# Side-chain requirements for a minibinder to a Roadblock/LAMTOR2 domain protein

The binder covered a stretch of β-strands and adjoining loops on a Roadblock/LAMTOR2 domain-containing protein from Ammoniphilus oxalaticus. This surface combined hydrophobic side chains with scattered polar and charged groups. The 93-residue binder met it mainly through its own strands, with further contacts from its loops and first helix.

Target sequence (possibly one domain of the protein): MVLLDEPIASVAVSRSNGSGDMNLNLLASFKDEATKAMFKEAITSAKKGVSKFAQTMPDYDVMIKYKGGLPIHAIHLWLGEKNERSVLVYMTEDQEAFLTTSKATNQLRKVLLEEERN

Starting binder: MIDLKKYLKEIREDLKKYLKKKGIEPSAKRVIVMRDDDTLIGFLTFKEKSEAIEFKKFVEEKLKNYKIKVRIGEFNFLNKKRYQVLVDAPENQ

Structure prediction before any mutation:
Amino acid sequence: MVLLDEPIASVAVSRSNGSGDMNLNLLASFKDEATKAMFKEAITSAKKGVSKFAQTMPDYDVMIKYKGGLPIHAIHLWLGEKNERSVLVYMTEDQEAFLTTSKATNQLRKVLLEEERN
Amino acid sequence: MIDLKKYLKEIREDLKKYLKKKGIEPSAKRVIVMRDDDTLIGFLTFKEKSEAIEFKKFVEEKLKNYKIKVRIGEFNFLNKKRYQVLVDAPENQ
């Protein structure tokens, strides 16, 4: 899955409404380098694939904001179970599904489930 | 408070009508609005630069009585050029 070759300023995450309306109440906005790098790796290592999850409501919406304030990449995320793949879909393009690695799912789960507890 | 999402959806429909009269279907399918601190950021992504320029003009006219900042970003995405219009608006106005 492709991101721009530009520095990332922030990764904002909200729970998805599933209707294309974004939930304005952010779960988190990550600006630290380690978390931004984790999201970048999870997304850029994802490979095109087929998933039945893309027919259901996404779990999260992920907004990648680059330095300079533009562009913003908006991505639907279906978070897999531990050791499974997750599904990513661009919100603003053709709805092709991308499958993360299981390692990326475990990293995403660690970050996002911790935010849910706070 | 400004309902940025409602305005941008209305403006997209206005642009669609304008472009349809010219035989052009607008390429942007979704209006996305997020909150960043006390600022709303609304954005649409277009396949053609001319669409993004017209959308920016429509936004500036319809929201001329609000404090807004409108920018156009060009980027390559999936080996195709894209043009994103971003509208920053303070939430409290």
């Amino acid at each position: 899955m492709v991101l721009l070759d530009e520095p990332i300023a922030s990764v904002a995450v909200s729970r998805s409404n599933g209707s294309g309306d974004m939930n304005l109440n952010l779960l988190a906005s990550f600006k630290d380098e380690a978390t931004k790098a984790m999201f970048k790796e999870a997304i850029t290592s994802a490979k095109k694939g087929v998933s039945k999850f893309a027919q259901t409501m996404p779990d999260y919406d992920v907004m990648i904001k680059y330095k300079g304030g533009l562009p913003i990449h908006a991505i639907h995320l279906w978070l897999g179970e531990k050791n499974e793949r997750s599904v990513l879909v661009y919100m603003t393009e053709d709805q092709e599904a991308f499958l993360t690695t299981s390692k990326a799912t475990n990293q995403l789960r660690k970050v996002l489930l911790e935010e849910e507890r706070n | 408070m400004i309902d940025l999402k409602k305005y941008l959806k209305e403006i997209r429909e206005d642009l669609k009508k304008y472009l349809k009269k010219k035989g052009i279907e607008p390429s942007a399918k979704r209006v996305i609005v997020m909150r960043d601190d006390d600022t709303l950021i609304g954005f649409l992504t277009f396949k053609e630069k001319s669409e993004a320029i017209e959308f920016k003009k429509f936004v500036e006219e319809k929201l001329k009585n609000y404090k807004i900042k409108v920018r156009i970003g060009e980027f390559n995405f999936l080996n195709k050029k894209r043009y994103q219009v971003l509208v920053d608006a303070p939430e409290n106005q």

All structures, and all gains and losses in binding, were computational estimates rather than measurements. Each step made one mutation in the incumbent, the best design up to that point, and was judged against it.

## The central strands

Step 1 made R35K in binder strand 1, where the arginine lay against target L24 and hydrogen-bonded to its backbone and to N25. As a result, much predicted affinity was lost, and no reliable bound structure emerged. Lysine kept the charge, so the site probably depended on arginine's reach and its flat, hydrogen-bonding guanidinium group.

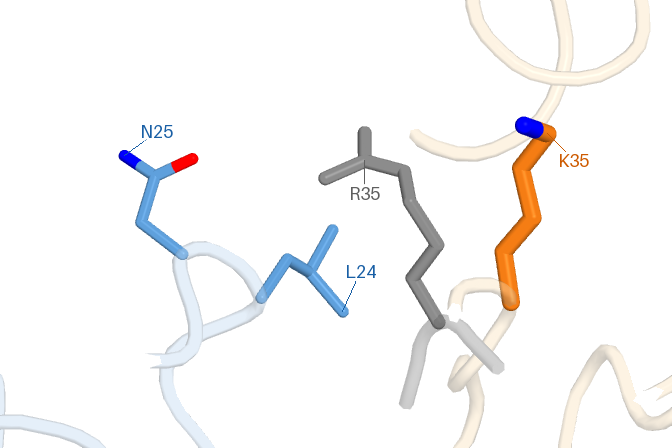
R35K near target L24 and N25, with the old side chain gray, the new one orange and target residues blue. Only one of the repeated predictions is pictured each time, with dashes for its possible hydrogen bonds; only those that persist from model to model count as bonds in the text.

Step 2 made F75P in strand 3, replacing a ring that rested on target L4 and P71. Here the mutation sharply lowered predicted binding, and the binder could not be placed with confidence. Proline offers less hydrophobic surface and lacks a backbone NH, so it may have disrupted both the contact and the strand.

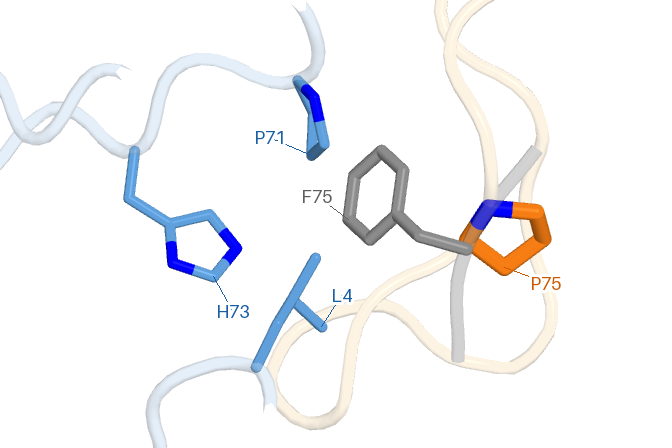
F75P, laid onto the earlier design's pose, with target L4, P71 and H73.

In step 3, G73L added a side chain to strand 3, where the glycine only grazed target L70. The computed outcome was a steep decline in binding, with no dependable pose. So marginal a contact explained little, although there may have been no room for leucine.

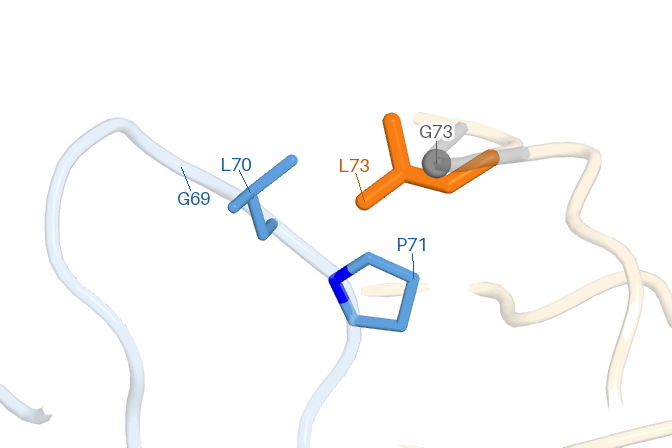
G73L with target G69, L70 and P71.

Step 4 made F43Y in strand 2, where the phenylalanine sat against target I72 and A74. The mutation rendered the binder far less potent in the prediction and left its position uncertain. The added hydroxyl was probably crowded or lacked a hydrogen-bond partner on this nonpolar patch.

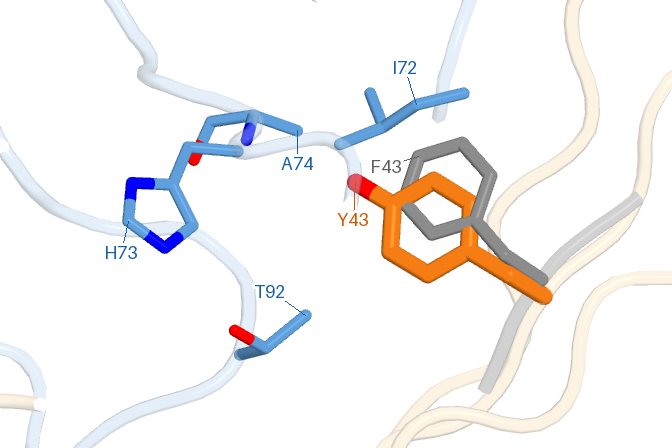
F43Y with target I72, H73, A74 and T92.

Step 5 made D36Q in strand 1, replacing an aspartate that formed a salt bridge with target K65. Predicted binding strength for the variant was far lower than for the incumbent, and no convincing complex was obtained. Glutamine is longer and neutral, which suggested that K65 needed a well-placed negative charge.

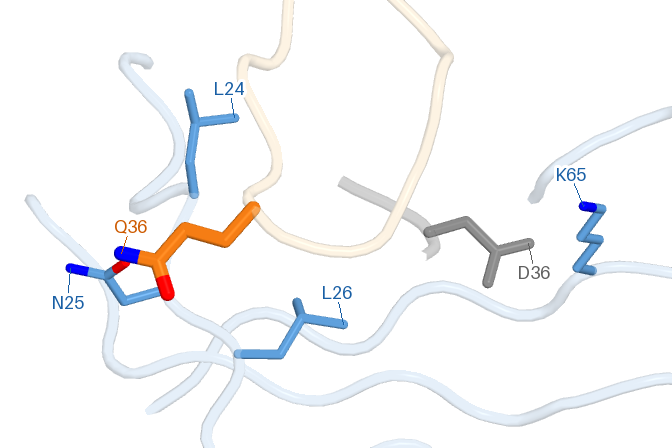
D36Q, laid onto the earlier design's pose, with target L24, N25, L26 and K65.

## The loop before strand 1 and the neighboring sheet

Step 6 made R30M in a binder loop. The arginine touched target G20 and M91 and hydrogen-bonded to H76 and the M91 backbone. Taken on its own, R30M appeared to disfavor modelled binding strongly, giving no trustworthy pose. Methionine could mimic arginine's nonpolar stem but not its hydrogen-bonding tip, which was probably the important part.

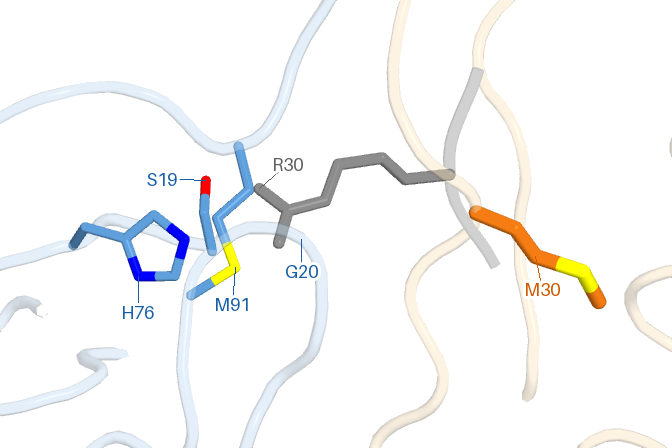
R30M with target S19, G20, H76 and M91.

Step 7 made Q84I in strand 4, where the glutamine contacted target P71 and hydrogen-bonded to the backbone of target I72. Predicted affinity fell heavily as a result, and the bound arrangement became uncertain. An isoleucine side chain cannot hydrogen-bond, so it may have left a target backbone group covered but unpaired.

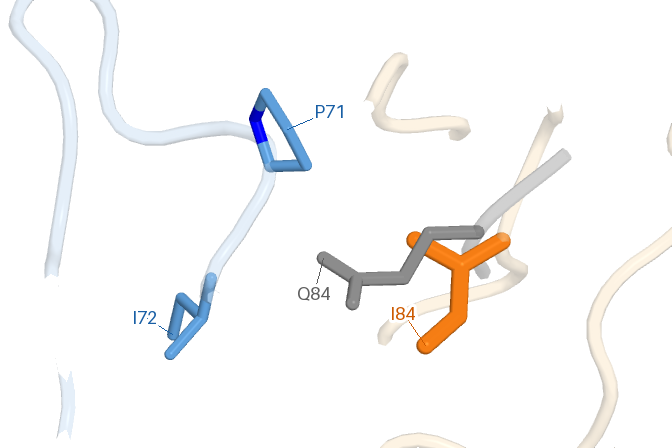
Q84I, laid onto the earlier design's pose, with target P71 and I72.

Step 8 made V33I in strand 1, enlarging a side chain that touched target L24. Here the mutation greatly reduced computed binding, and no reliable complex formed. The contacts did not explain so large an effect from one extra carbon, though a tight fit was possible.

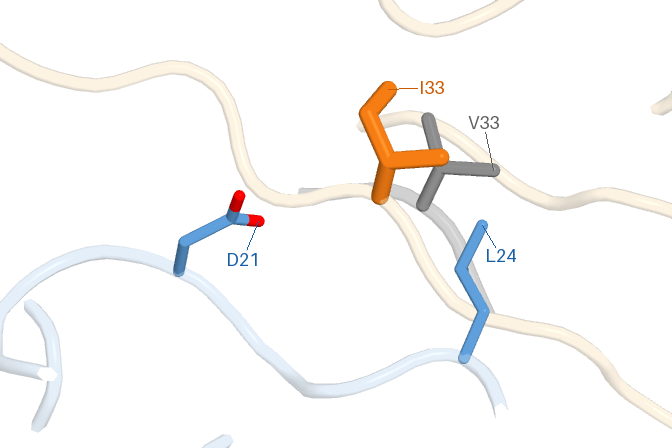
V33I with target D21 and L24.

## Strand 3 and the hydrophobic contacts

Step 9 made F77Y in strand 3, where the ring lay against target H73, Y90 and E93. The predicted outcome was a large decline in binding. The pose shifted, and of those partners the tyrosine kept only Y90. Binder Q84 gained contact with target I72, but the R30 hydrogen bond to target H76, the R35 bond to target N25 and the L78 contact with target V2 disappeared. Accommodating the hydroxyl may have displaced the whole binder.

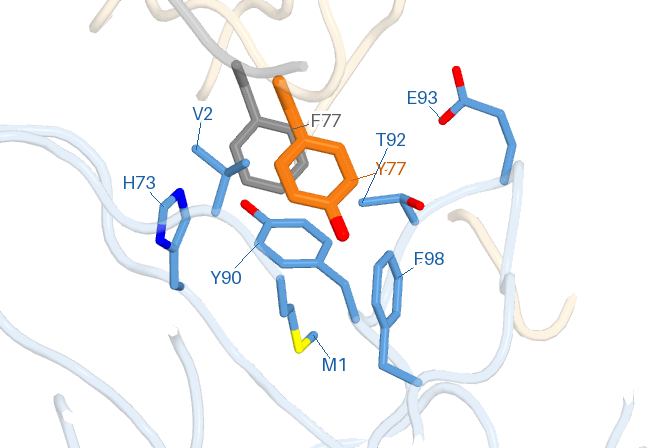
F77Y with target residues including V2, H73, Y90, E93 and F98.

Step 10 made I72L in the binder's strand 3, where the isoleucine only brushed target L70. The mutation made the binder more potent in the prediction, and the variant became the incumbent. The leucine had no persistent contact with the target, but neighboring binder R71 gained a hydrogen bond to the backbone of target G69. The benefit was probably indirect, perhaps through a small adjustment of the strand.

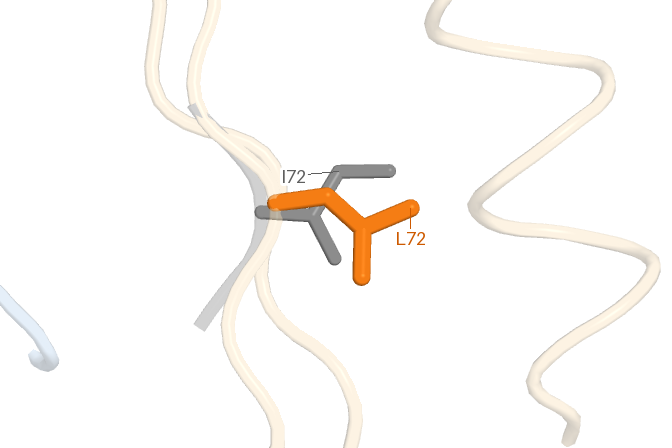
Binder mutation I72L, with no target residue close enough to be drawn.

Step 11 made M34F in strand 1 of this incumbent. In the starting design, the methionine had nestled among target M22, M63 and I72. Binding strength for the variant was predicted to be far below the incumbent's, and its placement was unreliable. A rigid ring probably could not fit a space that suited a slender, flexible chain.

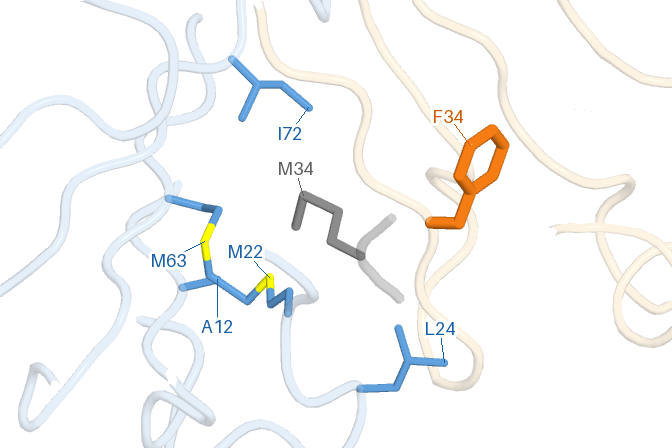
M34F, laid onto the earlier design's pose, with target A12, M22, L24, M63 and I72.

Step 12 made F77Y on the I72L background, where the phenylalanine still contacted target H73, Y90 and E93. On its own, the mutation appeared to disfavor predicted binding strongly, this time yielding no credible pose. Together with step 9, this suggested that the site tolerated a ring hydroxyl poorly.

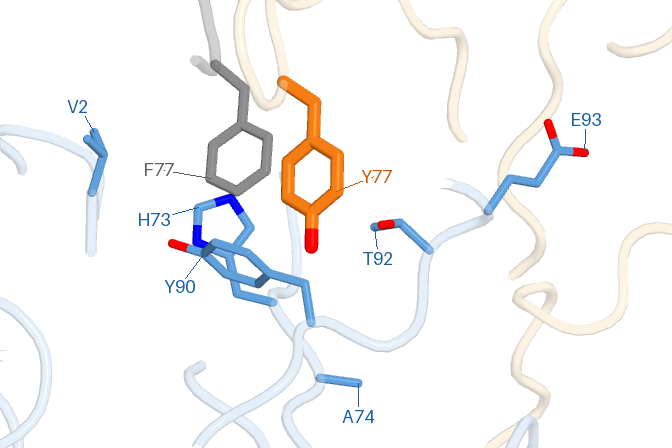
F77Y with target V2, H73, A74, Y90, T92 and E93.

## Helix 1 and the edges of the sheet

Step 13 made K5A in helix 1, replacing a lysine that lay against target D21 and formed a salt bridge with it. As a result, predicted affinity was gained, and K5A was carried forward with I72L. The alanine scarcely reached D21, while binder I32 gained contact with target M22 and F43 recovered its contact with target A74. Because binder K9 also paired with D21, K5 may have been redundant, and its removal may have let the sheet settle more closely.

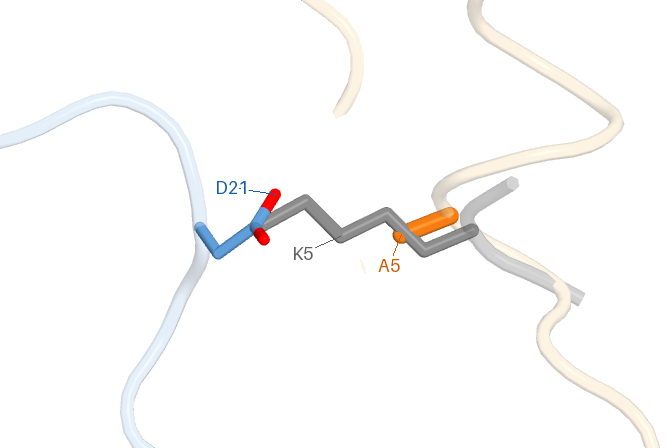
K5A with target D21.

Step 14 made Q84I in the incumbent carrying both mutations, again replacing the glutamine that touched target P71 and bonded to the target I72 backbone. Here it lowered computed binding severely and left no well-defined complex. As in step 7, the loss of the polar amide was the likely cause.

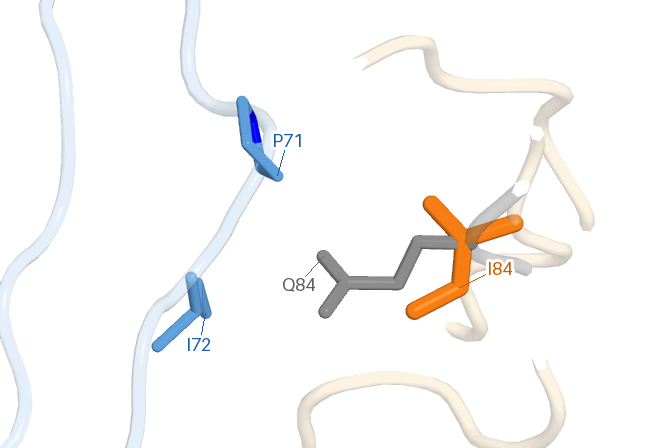
Q84I, laid onto the earlier design's pose, with target P71 and I72.

Step 15 made L78F in the loop after strand 3, where the leucine touched only target V2. The predicted outcome was an improvement in binding, and this variant became the incumbent. The phenylalanine kept V2 and also reached target Y90 and F98. Binder F75 gained contact with target H73, and binder R82 with target E93, already its salt-bridge partner. The larger ring probably filled an aromatic corner that leucine had left open.

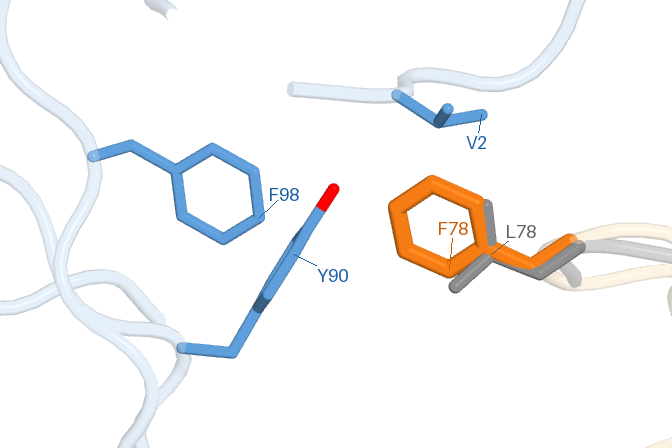
L78F with target V2, Y90 and F98.

Step 16 made F75K in strand 3, where the ring now contacted target L4, P71 and H73. The mutation left the binder much less potent in the prediction, without a dependable pose. Lysine, unlike proline, is compatible with a strand backbone, so the loss common to both variants was probably the broad hydrophobic ring.

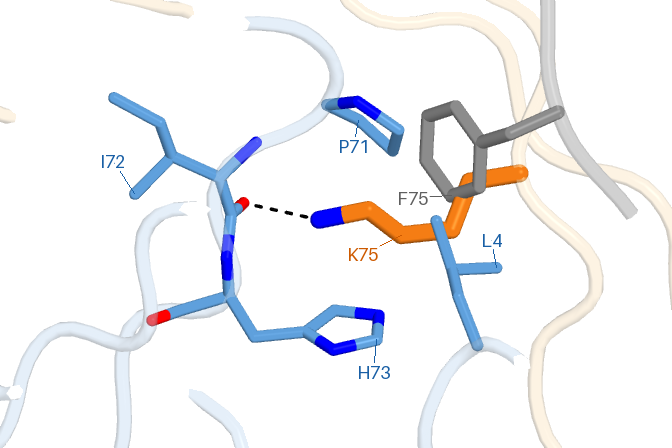
F75K with target L4, P71, I72 and H73.

Step 17 made K9H in helix 1, replacing the remaining lysine paired with target D21. Predicted binding strength for the variant was far lower than for the incumbent. The histidine kept no stable target contact, the pose shifted, and binder R30 lost its contact with target S19 and its hydrogen bonds to the G18 and G20 backbone. Shorter and mostly neutral, histidine probably could not hold the binder against this target loop.

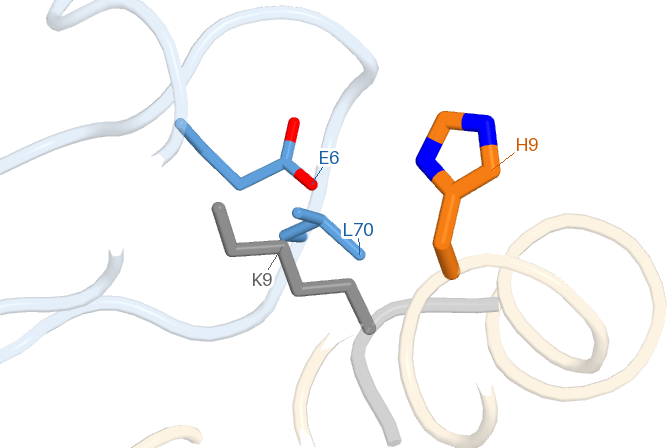
K9H, with the old binder laid onto the new pose and target E6 and L70 drawn.

## What the target wants from a binder

The best design was that of step 15, carrying K5A, I72L and L78F. It had a confidently modelled interface and was predicted to bind far better than the starting design.

Final binder: MIDLAKYLKEIREDLKKYLKKKGIEPSAKRVIVMRDDDTLIGFLTFKEKSEAIEFKKFVEEKLKNYKIKVRLGEFNFFNKKRYQVLVDAPENQ

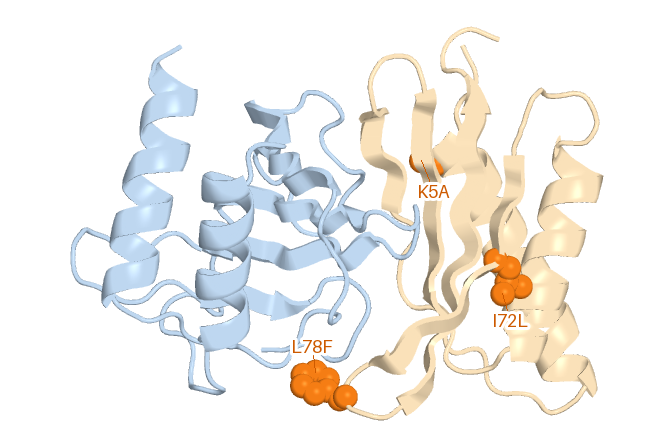
The final complex, with the target pale blue, the binder pale orange and the side chains that differ from the start shown as orange spheres.

The predictions favored closely fitted hydrophobic side chains across the sheet: flexible M34 against target M63 and I72, F43 against target I72 and A74, F75 against target L4, P71 and H73, and F77 against target Y90 and E93. The corner formed by target V2, Y90 and F98 preferred phenylalanine to leucine at binder position 78.

They also favored specific polar partners: K9 for target D21, D36 for target K65, R30 for target H76 and the G18–G20 loop, R35 for target L24 and N25, and Q84 for the target I72 backbone. Salt bridges from binder K29 and R82 to target D94 and E93 were present but untested. Alanine was preferred to lysine at binder position 5, and leucine to isoleucine at 72, both probably for indirect reasons.

The predictions argued against extra bulk at binder positions 33, 34 and 73, ring hydroxyls at 43 and 77, proline or lysine at 75, and replacing the tested polar partners, even with a substitution as conservative as lysine for arginine.